# A nanobody against the helices and strand of YoeB

A tryptophan sits on one of this site's helices, in a surface otherwise rich in isoleucine and leucine and dotted with polar side chains. The protein is YoeB, a putative mRNA interferase from Bacteroidota, and the binder is a 124-residue nanobody. All structures and outcomes here are computed rather than measured, with each mutation judged by how a model rates the predicted interface.

Target: MDIIYYDEALADIEFWKKSGNKTIQKKIQQLIIAILKDPYEGIGKPEPLKHDLSSLWSRRINREHRIIYQILNDALHIHSLRGHYK

Starting nanobody: QVQLQESGGGLVQAGGSLKLSCTASGLMFFLAAMGWFRQIARKKREFVASIRSFSGRTNYLDSVKGRFIISRDDAKNTLYLQMNSLKPEDTAVYYCAAAYRHSGLSDEEEYDYWGQGTQVTVSS

Computed backbone of the complex, before any changes:
């Protein structure tokens, strides 16, 4: 399965690397491995964000931050890796 | 600052083997797709091999398939290229490259970060 990082996610990757926060970096790795195994169940409390057209999902990095993602055309699309979706 | 540093180049006789390494700092290596390119003087960089993050799916230039093996060690932030059955036409400067985008990965324009290169010379 291919992984596609959108521009916001690319900026978040740079942010987390520059932060030096190894705990968050390791958690992101673990969550992506879990998503690739099963997009809809597993660690990080996977939840759909909307019931309508978006098909976006969330998993918790910690209390403050989430991964926002979706599966389209047999690829993992990562929309963001920082902040709390509302 | 992202830095990619190649090592392991040198002089080797035809039919021999070399293993290249590329160590990365300043990027989240486990998220990046990695690639090897090579350049003969004043020519365009030629794609050699790529390896995706997570899945580890590889792609190779046809002329190196079965002879070269790309691999990665995410714990060490290191990319490898095992080069076997080397031929004089494999003589080039070999470059390590990285990209977070996983789009084709056989084109040099798809990679955002580049090493300085290591010389491989294969004598007949």
């Amino acid at each position: 399965m291919d992984i596609i990082y959108y521009d916001e996610a690319l900026a978040d990757i740079e942010f987390w690397k520059k932060s030096g926060n190894k705990t968050i970096q390791k958690k992101i790795q673990q969550l992506i491995i879990a998503i690739l195994k099963d997009p809809y169940e597993g660690i990080g409390k996977p939840e759909p964000l909307k019931h309508d057209l978006s098909s976006l999902w969330s998993r918790r990095i910690n209390r403050e931050h989430r991964i926002i993602y979706q599966i389209l055309n047999d690829a993992l699309h990562i929309h963001s890796l920082r902040g709390h979706y509302k | 600052q992202v830095q990619l540093q190649e090592s392991g180049g040198g002089l080797v006789q035809a039919g021999g083997s070399l293993k290249l390494s590329c160590t990365a700092s300043g990027l989240m290596f486990f998220l990046a797709a990695m690639g090897w390119f090579r350049q003969i003087a004043r020519k365009k960089r030629e794609f050699v091999a790529s390896i995706r993050s997570f899945s580890g799916r590889t792609n190779y230039l046809d002329s190196v398939k079965g002879r070269f093996i790309i691999s990665r060690d995410d714990a060490k932030n290191t990319l490898y290229l095992q080069m076997n059955s080397l031929k004089p036409e494999d003589t080039a400067v070999y470059y390590c490259a990285a990209a977070y985008r996983h789009s084709g990965l056989s084109d040099e324009e798809e990679y955002d970060y580049w090493g300085q290169g290591t010389q491989v010379t294969v004598s007949s």

Numbering is sequential along each chain, with no antibody scheme applied.

That tryptophan is the target's W16. At the start, the binder's M28 rests against it and the target's I13, K17 and Q25. Elsewhere in CDR1, L27 makes a backbone hydrogen bond to target K17, F30 lies on target Q25 and Q29, and L31 meets target Y5 and I13. In CDR2, R52 forms a salt bridge with target D2, while F54 covers target I3, I32, I33 and L36. From CDR3, Y100 reaches target Y5, L10 and I13.

Mutations are always in the binder, and each mutant is built from and compared with the current lead.

## The binding loops and their surroundings

Would ordering A33N+G104P+S106T give me a better binder than the starting design?

Prediction: yes, a better binder. None of these positions holds a steady contact with the target, before or after. Nearby, though, binder H102 settles against target D2 and I4, while R52 loses its salt bridge. Proline restricts the backbone, so a reshaped CDR3 is plausible, but no single mutation can take the credit. All three carry forward.

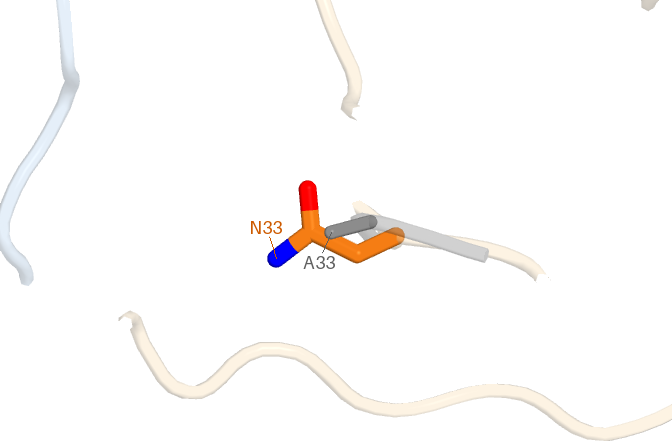
A33N, with no target residue near enough to draw; close-ups show old side chains in gray, new ones in orange and target residues in blue. The close-ups each come from a single predicted structure, whose polar contacts are dashed; only those that persist from model to model count as bonds in the text.

What happens to binding when the nanobody carries F30Y+F54I+Y113I?

Prediction: it probably deteriorates sharply. The model finds no convincing way to dock this mutant. In the lead, F30 lies on target Q29, F54 on the aliphatic patch, and Y113 of CDR3 hydrogen-bonds to target E14. Isoleucine can supply neither a flat ring nor a hydroxyl, which may explain the loss.

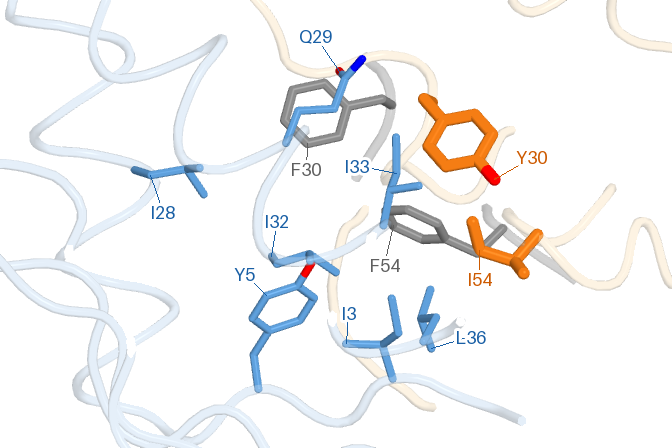
F54I and F30Y, with target I3, Y5, I28, Q29, I32, I33 and L36.

Is F30E+L31M+Y113R predicted to bind more strongly?

Prediction: no, it appears to bind far more weakly. The lead uses these positions to reach target Q29, Y5, I13 and E14, but the mutant has no reliable placement. Putting a charge where F30 offered a nonpolar face is one possible cost.

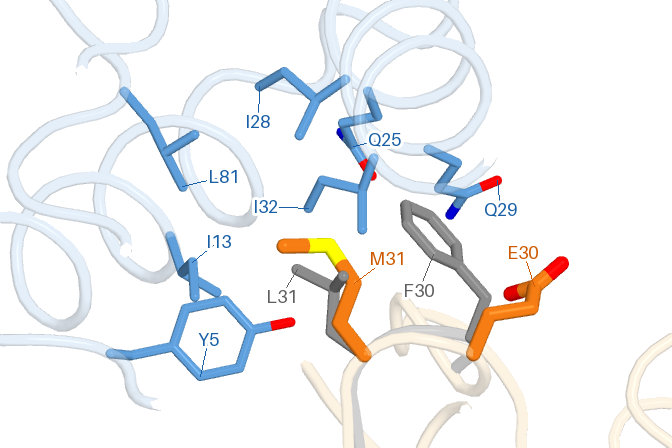
L31M and F30E, with target Y5, I13, Q25, I28, Q29, I32 and L81.

Agree or disagree: S103G+E109D+E110D is a better binder than the current lead?

Prediction: agree, it binds better. These CDR3 positions make no lasting target contact in either version, so contacts do not explain the gain. Glycine frees the backbone and aspartate keeps the charge on a shorter arm, perhaps letting the loop sit more comfortably. This becomes the lead.

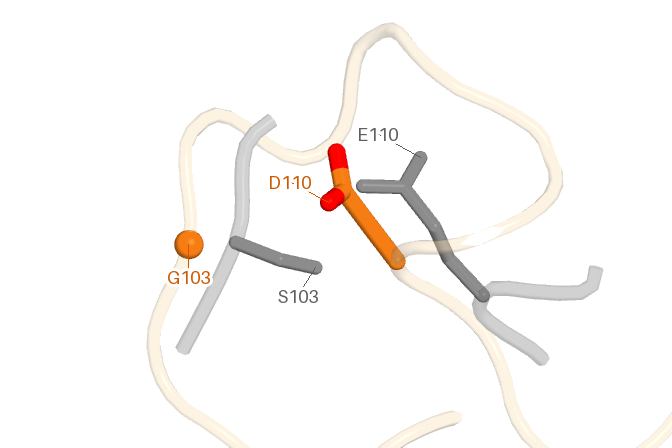
S103G and E110D, with no target residue close enough to show.

## The aliphatic patch and the helix faces

What does L31A+F54K+Y113I do to the strength of the complex?

Prediction: it weakens it greatly, leaving no dependable binding geometry. Alanine shortens the side chain that met target I13, and isoleucine removes the hydroxyl that bonded to target E14. Lysine brings a charge to the greasy surface of target I3, I32, I33 and L36, where burial is likely expensive.

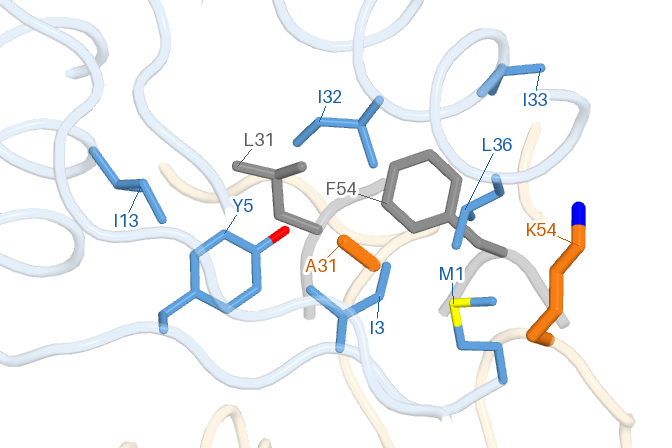
F54K and L31A, with target M1, I3, Y5, I13, I32, I33 and L36.

Would G26E+L27K+F54L be a step backward?

Prediction: yes, binding worsens greatly. The mutant cannot be placed with confidence. G26 and L27 only graze target K17 in the lead, whereas F54 spans the aliphatic patch. Losing that ring may hurt, but so may the new charges or the loss of glycine's flexibility.

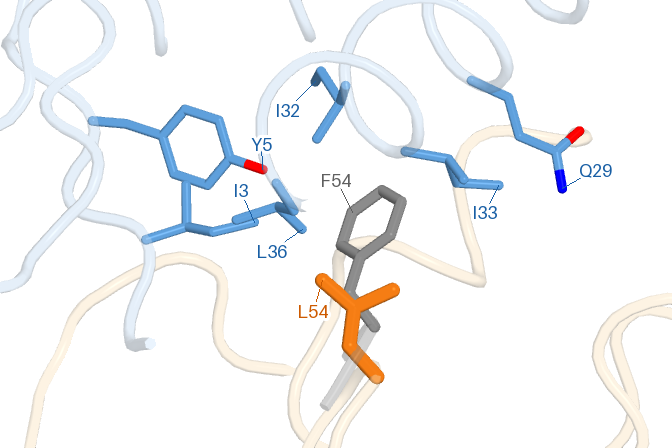
F54L, with target I3, Y5, Q29, I32, I33 and L36.

Would ordering F30L+R52K+Y100F get me a better binder?

Prediction: no, a much worse one. L30 keeps target Q29 and adds I33, K52 brushes target D2, and F100 keeps target I13 but trades L10 for Y5. CDR1 shifts too: M28 leaves target K17 for I28 and Q29, and L31 leaves target I13 for Q29. These conservative swaps seem to pull the loop away from the helix bearing I13.

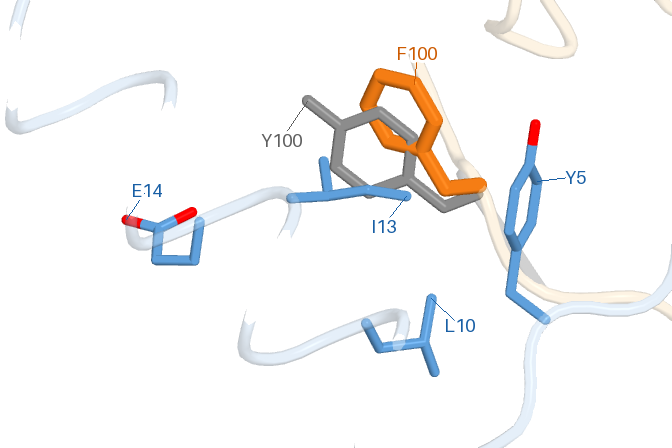
Y100F, with target Y5, L10, I13 and E14.

What happens to binding with F54Y alone?

Prediction: it probably deteriorates sharply. Phenylalanine touches target I3, I32, I33 and L36, but tyrosine retains only L36, and binder L31 picks up target I32. The only chemical difference is a hydroxyl. The likely reading is that this nonpolar patch offers it neither room nor a partner, so the ring is displaced.

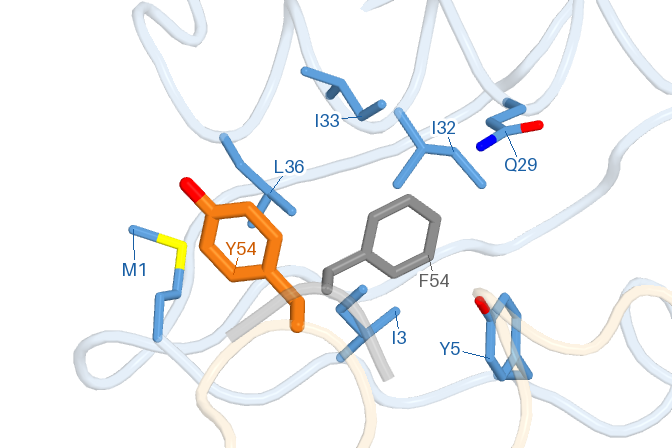
F54Y, with target M1, I3, Y5, Q29, I32, I33 and L36.

Is L27F+L31Y+F54L predicted to bind more strongly?

Prediction: no, it appears far weaker, with no trustworthy docked structure. In the lead, L27 skims target K17, L31 sits on target I13 and F54 covers the aliphatic patch. Tyrosine may be too bulky at 31, though the other swaps could contribute.

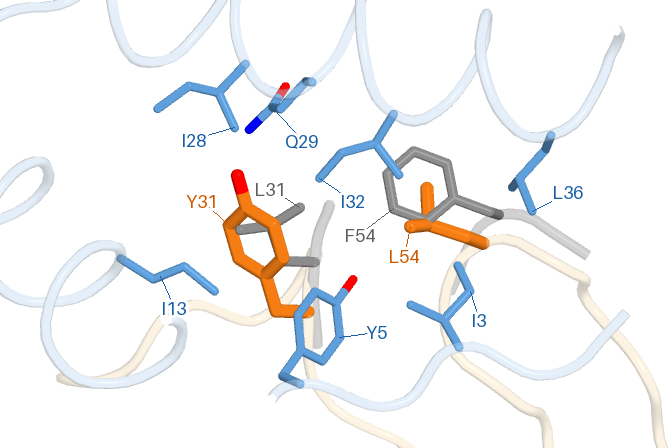
F54L and L31Y, with target I3, Y5, I13, I28, Q29, I32 and L36.

Agree or disagree: F30Y is a better binder than the current lead?

Prediction: disagree, it binds worse. The ring stays on target Q29, and its hydroxyl adds a hydrogen bond to the backbone of target Q25. The contacts alone do not explain the decline. Perhaps the bond fails to repay the cost of stripping water from the hydroxyl.

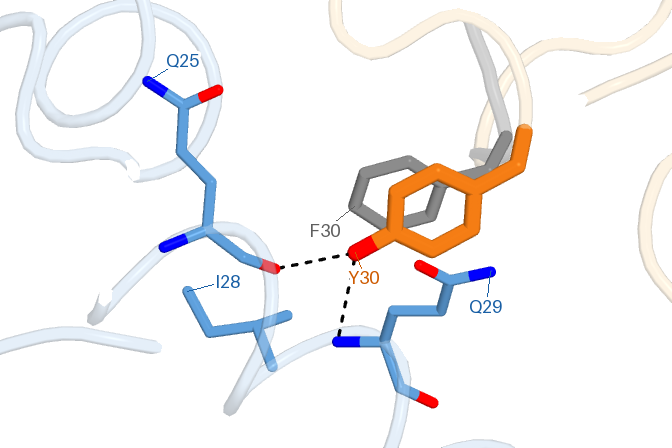
F30Y, with target Q25, I28 and Q29.

## CDR3 and the neighboring contacts

What does L31D+Y100Q+Y113Q do to the strength of the complex?

Prediction: it weakens it greatly, and no credible arrangement emerges. In the lead, L31 and Y100 both cover target I13, Y100 also meets target L10, and Y113 bonds to target E14. Aspartate and glutamine are probably poor covers for those aliphatic side chains.

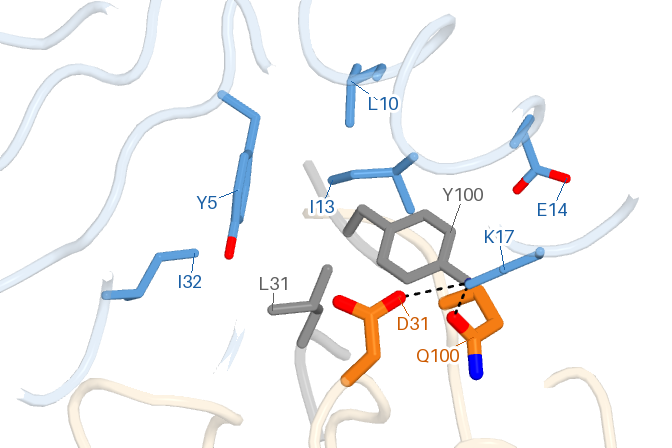
L31D and Y100Q, with target Y5, L10, I13, E14, K17 and I32.

Would A99T be a step backward?

Prediction: no, a step forward. Neither alanine nor threonine stays in touch with the target, so the effect looks indirect. A branched side chain next to binder Y100 might steady the base of CDR3. T99 joins the lead.

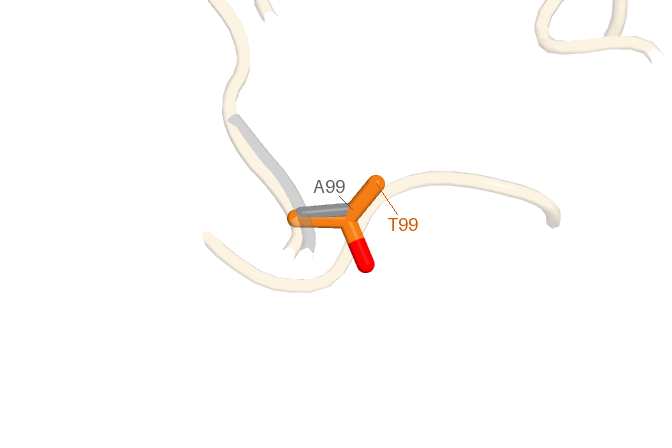
A99T, with no target residue within drawing range.

Would ordering F30A+F54L+Y113H give me a better binder?

Prediction: no, a worse binder. A30 still touches target Q29, and L54 holds target I32, I33 and L36 but misses I3. H113 drops the bond to target E14, and binder L31 loses target Y5. Leucine can evidently occupy the patch, though it seems too short to reach the strand.

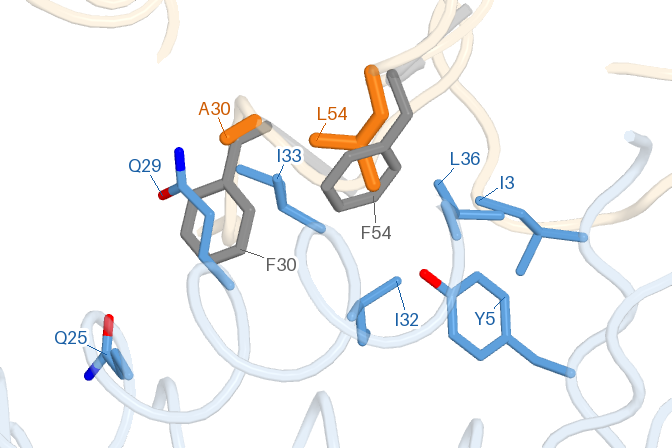
F54L and F30A, with target I3, Y5, Q25, Q29, I32, I33 and L36.

What happens to binding with R57H+Y100F+H102L?

Prediction: it probably deteriorates. The lead's R57 forms a salt bridge with target D2; histidine loses it, although binder R52 steps in. F100 keeps target I13 but releases L10, and Y113 loses target E14. L102 preserves histidine's contacts with target D2 and I4. The looser hold on the helix may be the cost, but no mutation is isolated.

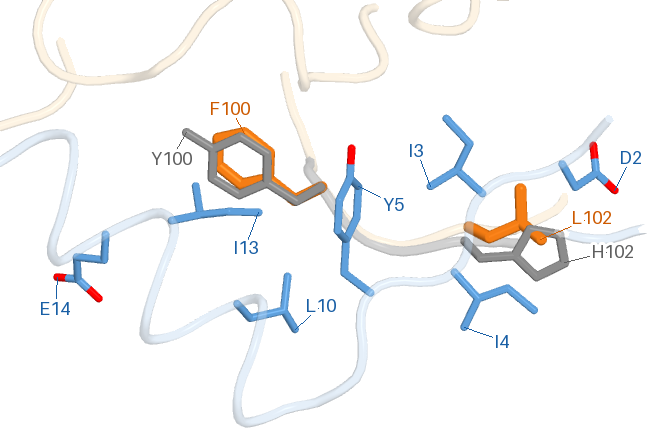
Y100F and H102L, with target D2, I3, I4, Y5, L10, I13 and E14.

Is L31I predicted to bind more strongly?

Prediction: no, it appears comparable. Isoleucine meets target Y5 and I13 just as leucine does, and binder F30 gains target I28. Size and hydrophobicity seem to matter more here than branching. The lead keeps L31.

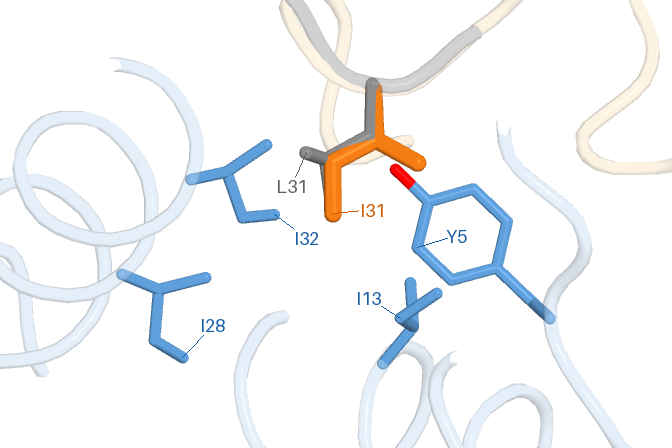
L31I, with target Y5, I13, I28 and I32.

Agree or disagree: T99A+E108A+D110E is a better binder than the current lead?

Prediction: disagree, it binds worse. None of these residues engages the target steadily, before or after. Undoing A99T, which helped on its own, plausibly contributes, but the changes at 108 and 110 may matter too.

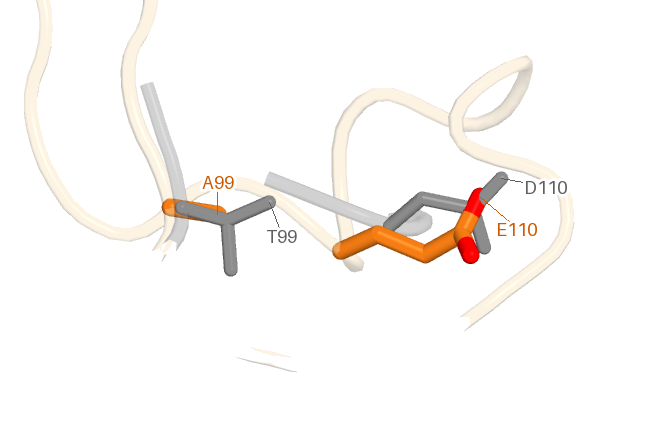
T99A and D110E, with no target residue near enough to appear.

## The whole interface

The best design carries A33N+A99T+S103G+G104P+S106T+E109D+E110D. It is predicted to bind far better than the start, with a confidently modelled interface, although none of these residues makes a steady target contact.

Final nanobody: QVQLQESGGGLVQAGGSLKLSCTASGLMFFLANMGWFRQIARKKREFVASIRSFSGRTNYLDSVKGRFIISRDDAKNTLYLQMNSLKPEDTAVYYCAATYRHGPLTDEDDYDYWGQGTQVTVSS

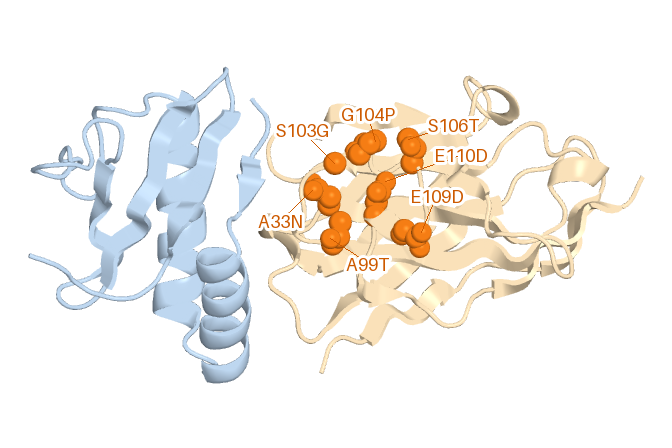
The final complex, with the target in pale blue, the binder in pale orange and side chains that differ from the start as orange spheres.

The predictions favor a nonpolar center. The clearest case is phenylalanine at binder position 54, spanning target I3, I32, I33 and L36. Position 31 suits leucine or isoleucine against target Y5 and I13, and position 30 favors phenylalanine over tyrosine on target Q29. M28 covers target I13 and Q25, and Y100 covers target L10 and I13, with every mutant that replaces Y100 faring worse, always alongside other changes.

Around that center, the favored design pairs binder R57 with target D2, H102 with target D2 and I4, Y113 with target E14, and the L27 backbone with target K17. The predictions argue against adding hydroxyls at 30 or 54 and, less directly, against charged or much smaller side chains at the central positions. They favor keeping those contacts intact and tuning the loop residues around them, especially in CDR3.